# Fitting an antibody to a charged helical surface

A surface that mixes positive charges with exposed hydrophobic side chains poses two problems at once: a binder must cover the nonpolar patches while leaving each charge either paired or in contact with water. The helical site studied here, on a Spo0E family sporulation regulatory protein-aspartic acid phosphatase from Bacillus sp. AFS073361, was such a surface. All structures and binding effects were computed rather than measured, and may be mistaken.

Target sequence: MDLLYIYIKENVKKRQSREMQVVKMKRYNRHLLELEIEVIRSQLIKTASEKGISHPDVLSLSQLLDSRIIALQKSDSPTV

Starting antibody Fv: VH: QVQLQESGAELMKPGASVKLSCKTSGYTFTEYDIEWLKQRPGHGLEWVGEINPKNGDTKYNEKFKGRATFTADTSSNMAYMQLSSLTTEDSAIYYCARGDEDNPLTFAYWGQGTSVTVSS VL: DIVMTQSPSSLSVSAGEKVTLSCKSSQSLIDEDYGVNLLAWYQQKPGQAPKLLIYGASFRYSGVPDRFTGSGSGTDFTLTISSVQAEDLAVYYCQNVNIDSSTFGAGTKLELK

Predicted structure:
């Protein structure tokens, strides 16, 4: 019985399967984050229109939006 | 339109094996995982596992590992779940399901369910 | 495994009333990389398969009426029905969305008086 050969084959298949599952999870998470960004963007525009662009609520929403866009960019970056 | 059609009710004895089927239509079978779920009164919904029909990869909930086996036949667009060493705890409705196009980890499309009854 | 706890276990209300259902997880459902909530809600009417209502804690699935609203974050989530209709008689489940092992709450049964 060639236990080393079986072990190597099983670990290669396991890694390939895990990589496909990670892609599935990334696609789901990315979609949710994109939806959240659009909600925050709409809230920011509405709040700026109603309260003025200098209002503290506008600053808070702008900072939140920036943090979510940065999170999206970091998650899409290839690993070196 | 996406449809999942499950096999009919099964009446089984303890210790036997059962094989449930899920016939799919209205989409490209190989592009989406098939999920299997168990629903027993008083226990709610339990995820049994999934199969990728393109490459045959499977993932099982630890509770069912070793007793549940998933297969898929791409020529007939059929997914199967075999459950072995049946006990009365396996009496339940079993669903096949598929993820949404944009939200692949949520179950947007469901079969009608197959009732399995295991009695002495 | 993440334990999902729903309350109440059952609820009886009159048509037109506002209903609030609770779902709590034993661990945070926020994805650390994306900062999104990995929580879904399902409706199961008698004799039918479950139907997806809410994903990402707060986004309504296609065709779901506006009276259904998902909210909450982290470990505490709520499904609100703003004006209950007769067709809303069902069991409602929350789901921890996870690629390795997805778990559901035990459900909340909604009945109409």
């Amino acid at each position: 019985m060639d236990l080393l050969y079986i072990y190597i084959k099983e670990n290669v298949k396991k890694r390939q399967s895990r990589e496909m599952q990670v892609v599935k999870m990334k696609r789901y998470n990315r979609h949710l984050l994109e939806l959240e960004i659009e909600v925050i963007r709409s809230q920011l525009i509405k709040t700026a229109s109603e309260k003025g662009i200098s209002h503290p609520d506008v600053l808070s929403l702008s900072q939140l939006l920036d943090s979510r866009i940065i999170a999206l960019q970091k998650s899409d970056s290839p690993t070196v | 339109q996406v449809q999942l059609q499950e096999s009919g009710a099964e009446l089984m004895k303890p210790g036997a094996s059962v094989k449930l089927s899920c016939k799919t239509s209205g989409y490209t079978f190989t592009e989406y995982d098939i999920e299997w779920l168990k629903q027993r009164p008083g226990h709610g919904l339990e995820w049994v596992g999934e199969i990728n029909p393109k490459n045959g990869d499977t993932k099982y909930n630890e509770k069912f590992k070793g007793r549940a086996t998933f297969t898929a036949d791409t020529s007939s667009n059929m997914a199967y779940m075999q459950l072995s060493s049946l006990t009365t705890e396996d009496s339940a409705i079993y669903y096949c399901a598929r993820g949404d196009e944009d939200n692949p980890l949520t179950f947007a499309y469901w079969g009608q369910g197959t009732s399995v009854t295991v009695s002495s | 495994d993440i334990v999902m706890t729903q309350s109440p276990s059952s609820l009886s209300v009159s048509a037109g009333e506002k209903v609030t259902l609770s779902c709590k997880s034993s661990q945070s459902l926020i994805d650390e990389d994306y900062g999104v909530n990995l929580l879904a809600w399902y409706q199961q009417k008698p004799g039918q398969a479950p139907k997806l209502l809410i994903y990402g804690a707060s986004f309504r699935y296609s065709g779901v009426p506006d009276r259904f609203t998902g909210s909450g974050s982290g470990t505490d989530f709520t499904l609100t029905i703003s004006s209950v209709q007769a067709e809303d008689l069902a069991v409602y489940y929350c789901q921890n969305v996870n690629i390795d092992s997805s778990t559901f709450g035990a459900g909340t049964k909604l009945e109409l008086k």

Numbering runs sequentially along each chain, without an antibody scheme. Binder residues are labelled heavy or light; all others belong to the target.

Initially, heavy D33, heavy E35 and heavy E50 formed salt bridges with K24. The CDR-H3 loop gathered around Y28, while the light chain covered L32, L33 and L35. Each step mutated the best design so far, called the parent sequence, and was judged against it.

## The CDR-H2 edge and the surface around Y28 and L32

Step 1 combined heavy N55R and heavy D57E in CDR-H2, where the asparagine grazed M20 and the aspartate hydrogen-bonded to S17. The change was predicted to be neutral for binding, and the parent sequence stayed. Arginine lay against M20, and glutamate met S17 without the hydrogen bond, so added packing may have offset a lost polar interaction.

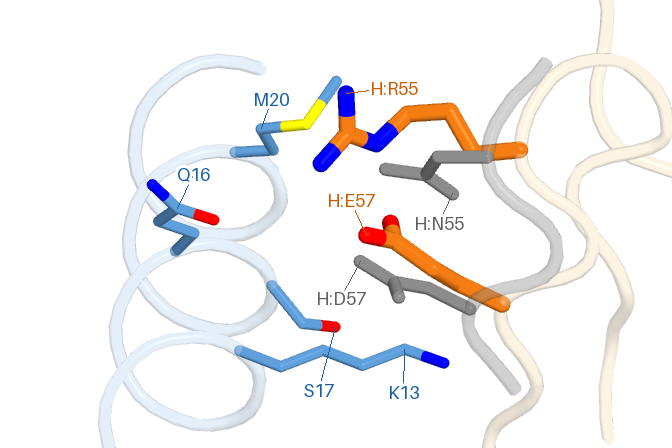
Heavy D57E and heavy N55R are shown near K13, Q16, S17 and M20, with old side chains gray, new ones orange and target residues blue. Here and below, any dashes link polar atoms that lie close in one sampled model; only those that persist from model to model count as bonds in the text.

Step 2 paired heavy D57E, again replacing the partner of S17, with light G56Y in CDR-L2, where glycine lightly touched Y28 and L32. Given these mutations, the binder was expected to bind far worse, and they were discarded. No reliable bound arrangement emerged. Because heavy D57E had been tolerated in step 1, the bulky tyrosine was the likelier cause.

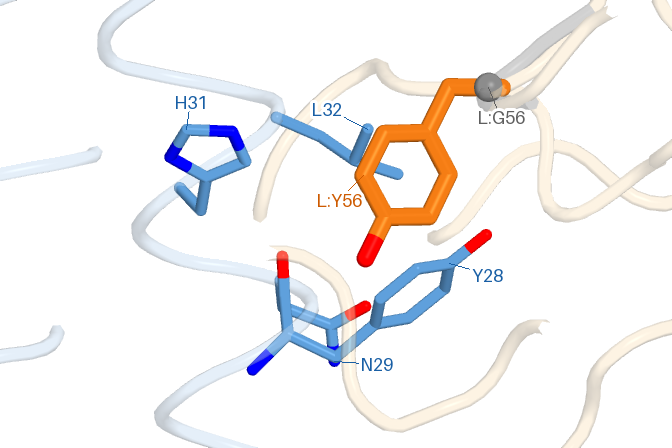
Light G56Y is overlaid on the parent's pose beside Y28, N29, H31 and L32.

Step 3 changed only that glycine beside Y28 and L32, through light G56W. The modelled binder held the target far less firmly and was set aside. It too could not be placed with confidence. Glycine has no side chain beyond a hydrogen, and both results suggested that the helix passed too close to admit an aromatic ring.

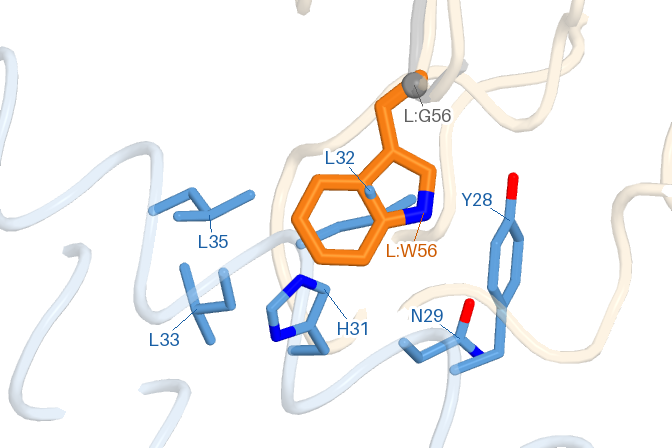
Light G56W is overlaid on the parent's pose near Y28, H31, L32 and L35.

Step 4 introduced heavy N55F at the asparagine that skimmed M20. The predicted effect on binding was neutral, and the mutation was not kept. Phenylalanine rested on M20, as arginine had, suggesting that extra contact with this methionine was worth little.

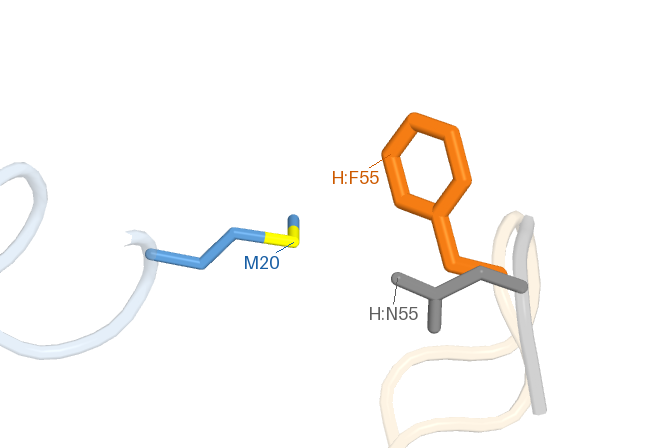
Heavy N55F is shown beside M20.

Step 5 joined heavy D57E, at the S17 contact, to heavy P104L in CDR-H3, where proline sat against K24 and Y28. The variant's computed affinity was maintained, leaving the parent sequence in place. Glutamate again packed against S17. Leucine touched K24 and R27 but left Y28, and heavy E101 lost its backbone hydrogen bond to R27. The loop apparently exchanged contacts of similar value.

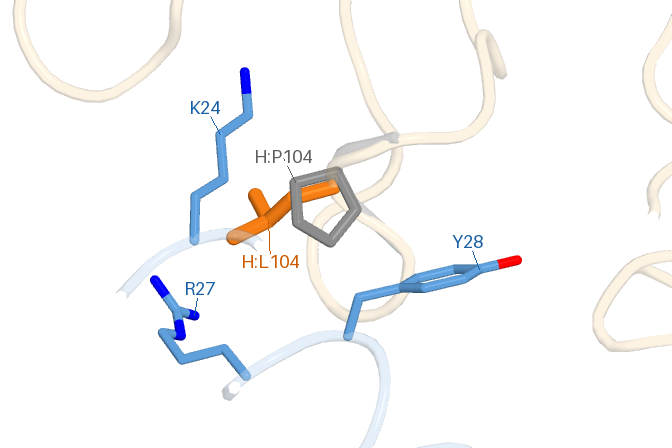
Heavy P104L is shown with K24, R27 and Y28.

Step 6 made heavy K59Y and light F59W. The CDR-H2 lysine lay near the like-charged R18, and the CDR-L2 phenylalanine covered L32, L35 and E36. The change was predicted to hurt binding and was dropped. No dependable pose was available to explain it. Removing a repulsion seemed unlikely to harm, so the larger tryptophan may have fitted poorly, but neither mutation was tested alone.

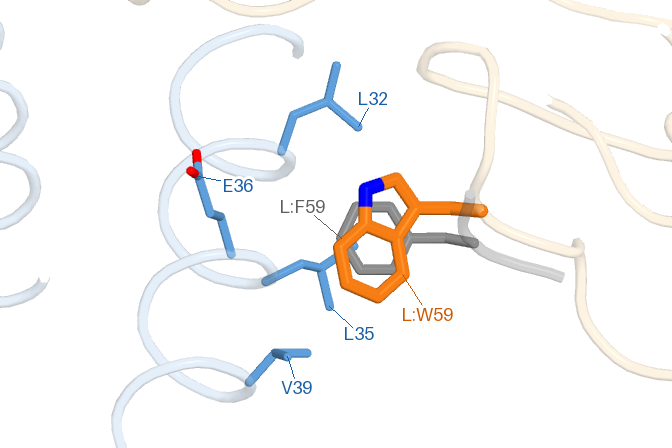
Light F59W is shown with L32, L35, E36 and V39.

## CDR-L1 and N29

Step 7 placed light D31N in CDR-L1, where aspartate both touched and hydrogen-bonded to N29. Given this mutation, the binder was expected to bind about as before, and the parent sequence was retained. Asparagine preserved the packing without the hydrogen bond, implying that the bond contributed little.

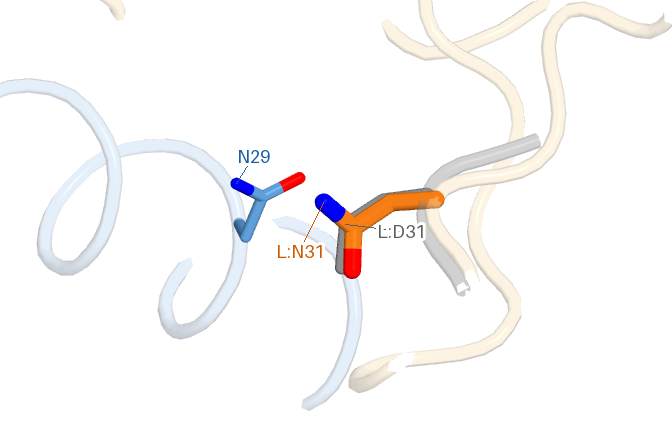
Light D31N is shown beside N29.

Step 8 replaced the same N29 partner through light D31Y and added heavy N52R, at a CDR-H2 asparagine that just reached M20. The modelled binder held the target about as firmly, so neither mutation was kept. Tyrosine spanned M25 and N29, while the arginine and heavy E50 met M20. Heavy P104 reached R27 and light G56 gained a backbone hydrogen bond to Y28, although light Y34 left R30. The extra contacts may have merely repaid the cost of removing water from polar groups.

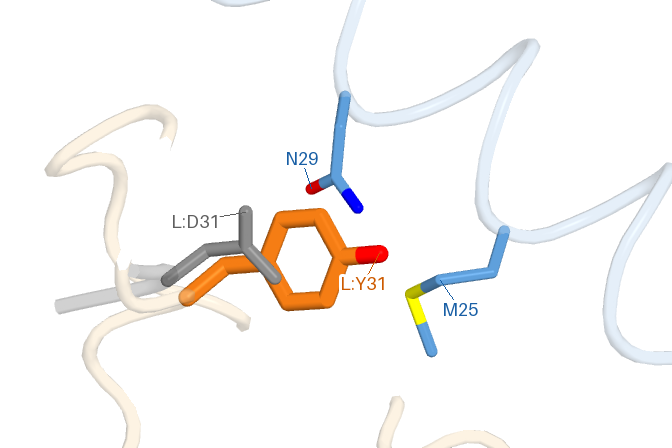
Light D31Y is shown with M25 and N29.

## The heavy-chain loops from K13 to Y28

Step 9 combined heavy D33K in CDR-H1 with heavy D100W in CDR-H3. The first aspartate formed a salt bridge with K24; the second had no consistent target contact. The predicted effect was an improvement, and this variant became the parent sequence.

Lysine hydrogen-bonded to Q21, and tryptophan packed against Y28. Heavy E35 and heavy E50 lost their bridges to K24, and heavy E101 its backbone bond to R27. Meanwhile, light D33 gained a salt bridge with K26 and light Y34 reached L72. Aromatic packing and a resettled interface plausibly outweighed the lost charge pairs, though neither mutation could be credited separately.

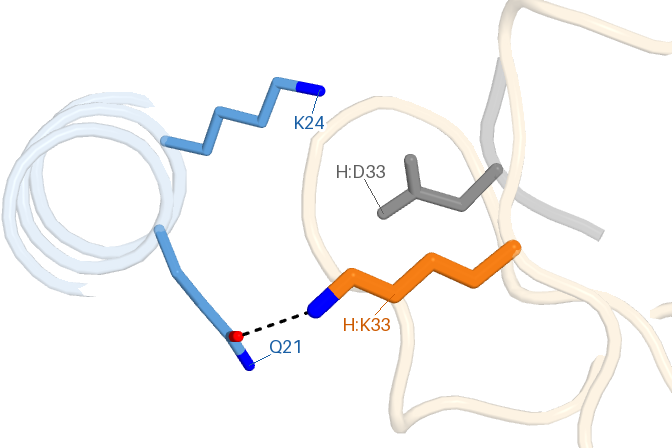
Heavy D33K is shown with Q21 and K24.

Step 10 altered neighbours in CDR-H2 with heavy N55V and heavy G56N. The asparagine now brushed K13, and the glycine had no regular partner. The variant's computed affinity increased, and both mutations were carried forward.

Valine nestled against K13, K14 and S17, while the new asparagine only grazed K14. Heavy N52 gained a hydrogen bond to S17, and heavy D57 met K14 and formed a salt bridge with R18, which light D100 gave up. Valine may have suited the nonpolar stems of the lysines. However, it arrived with a second mutation, and the earlier arginine and phenylalanine had faced M20 in a different parent, so no simple size rule followed.

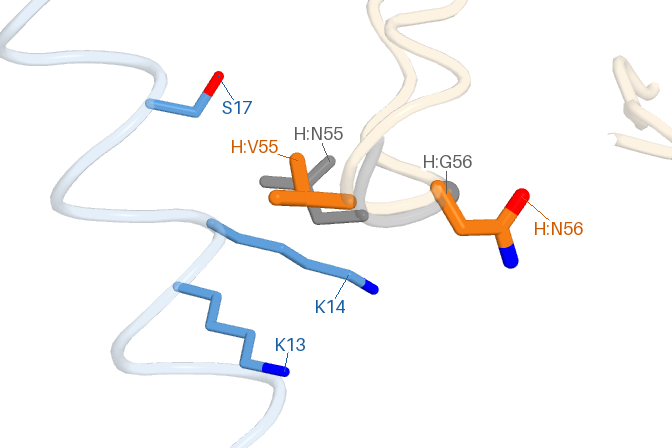
Heavy N55V and heavy G56N are shown near K13, K14 and S17, with the previous binder overlaid on the new pose.

## Loop positions in and around the contact surface

Step 11 introduced light S101P at a CDR-L3 serine with no lasting target contact. The change was predicted to be neutral and was not adopted. Proline likewise found no partner. Heavy D102 gained contact with K24 and light L38 with N29, while light I99 left Q21 and V22, shifts that may have cancelled.

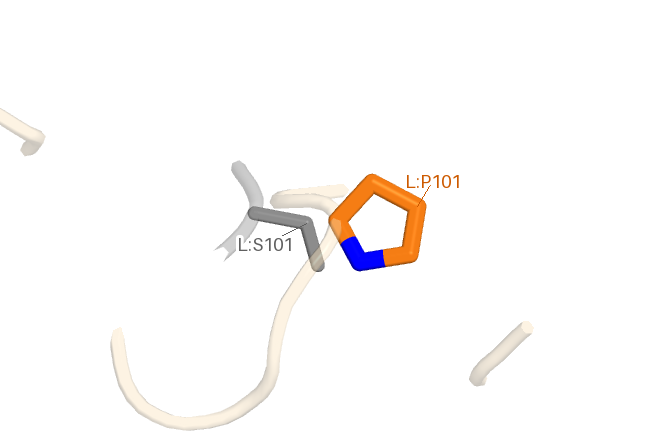
Light S101P is shown with no target residue close enough to draw.

Step 12 made heavy A108I in CDR-H3, where alanine stood clear of the target. Given this mutation, the binder was expected to bind better, and it became the parent sequence. Isoleucine also stood clear, but heavy T58 gained a backbone hydrogen bond to R18, heavy D102 met K24, and heavy N103 reached M25 while losing a hydrogen bond to Y28. The larger, branched side chain probably acted indirectly, perhaps by bracing the loop's base.

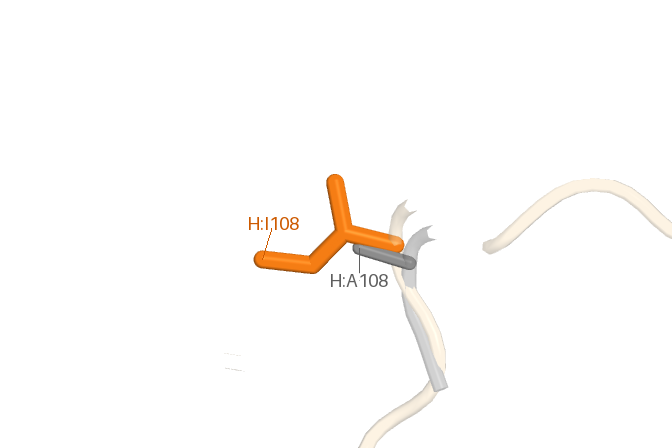
Heavy A108I is shown without target residues, none being nearby.

Step 13 lengthened a CDR-L3 side chain through light D100E, at an aspartate no longer engaged with the target. The modelled binder held the target just as firmly, and the parent sequence stood. Glutamate kept the charge, but its extra reach found no stable partner.

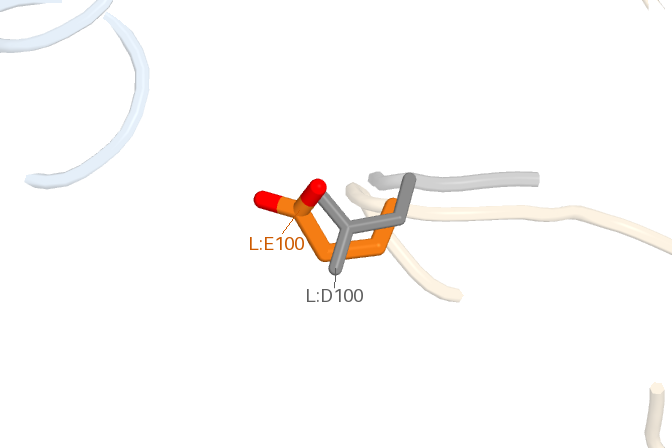
Light D100E is shown with no target residue in range.

Step 14 combined heavy E31D in CDR-H1 with light E32S in CDR-L1, where neither glutamate made persistent target contact. The predicted effect was neutral, and neither mutation was retained. The replacements also lacked partners, suggesting that these positions mainly faced solvent.

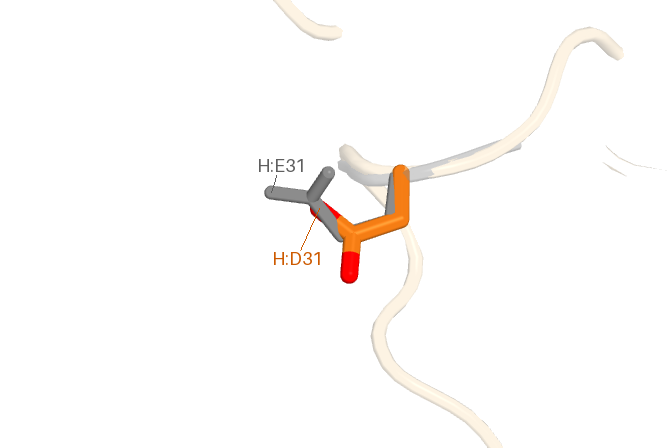
Heavy E31D is shown with no neighbouring target residue.

Step 15 paired heavy N103P with light N37T. The CDR-H3 asparagine lay against M25 and Y28, whereas the CDR-L1 asparagine scarcely reached L32. Computed affinity decreased sharply, and the variant was rejected. No trustworthy pose resulted. Proline restricts the backbone and removes its amide hydrogen, so it may have distorted CDR-H3, although the threonine could also have contributed.

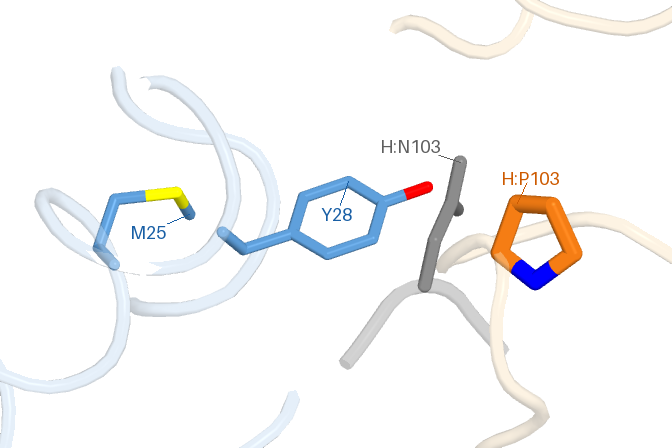
Heavy N103P is shown with M25 and Y28.

## The whole interface

The best design came from step 12 and was predicted to bind far better than the start. It carried heavy D33K, heavy N55V, heavy G56N, heavy D100W and heavy A108I, with the light chain unchanged.

Final sequence: VH: QVQLQESGAELMKPGASVKLSCKTSGYTFTEYKIEWLKQRPGHGLEWVGEINPKVNDTKYNEKFKGRATFTADTSSNMAYMQLSSLTTEDSAIYYCARGWEDNPLTFIYWGQGTSVTVSS VL: DIVMTQSPSSLSVSAGEKVTLSCKSSQSLIDEDYGVNLLAWYQQKPGQAPKLLIYGASFRYSGVPDRFTGSGSGTDFTLTISSVQAEDLAVYYCQNVNIDSSTFGAGTKLELK

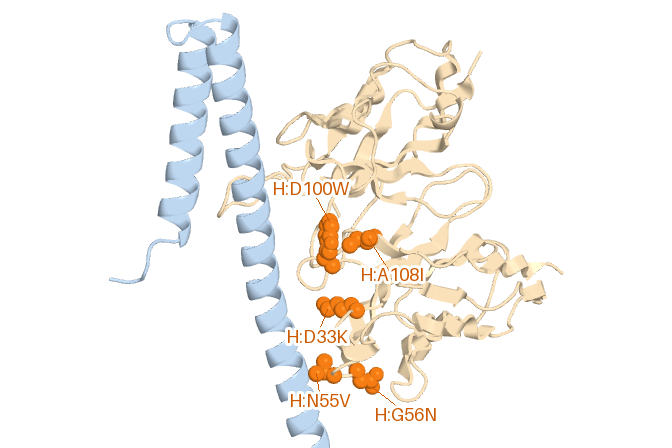
The final complex is shown with the target pale blue, the binder pale orange and side chains differing from the start as orange spheres.

The predictions favored aromatic and aliphatic cover for the target's nonpolar surface: heavy W100 on Y28, light I99 on M25, and light Y34, light V36, light Y55 and light F59 across L32, L33 and L35, with compact heavy V55 beside K13 and K14. They also favored acids placed at individual positive charges, with heavy D57 at R18, heavy E101 at K24 and light D33 at K26. Small polar residues completed the fit, heavy N52 at S17 and heavy N103 against M25 and Y28, while hydrophobic heavy I108 helped from outside the interface.

The predictions argued against a large aromatic at light position 56 and, less certainly because these came in pairs, against tryptophan at light position 59 or proline at heavy position 103. Extra packing on M20 offered no predicted gain.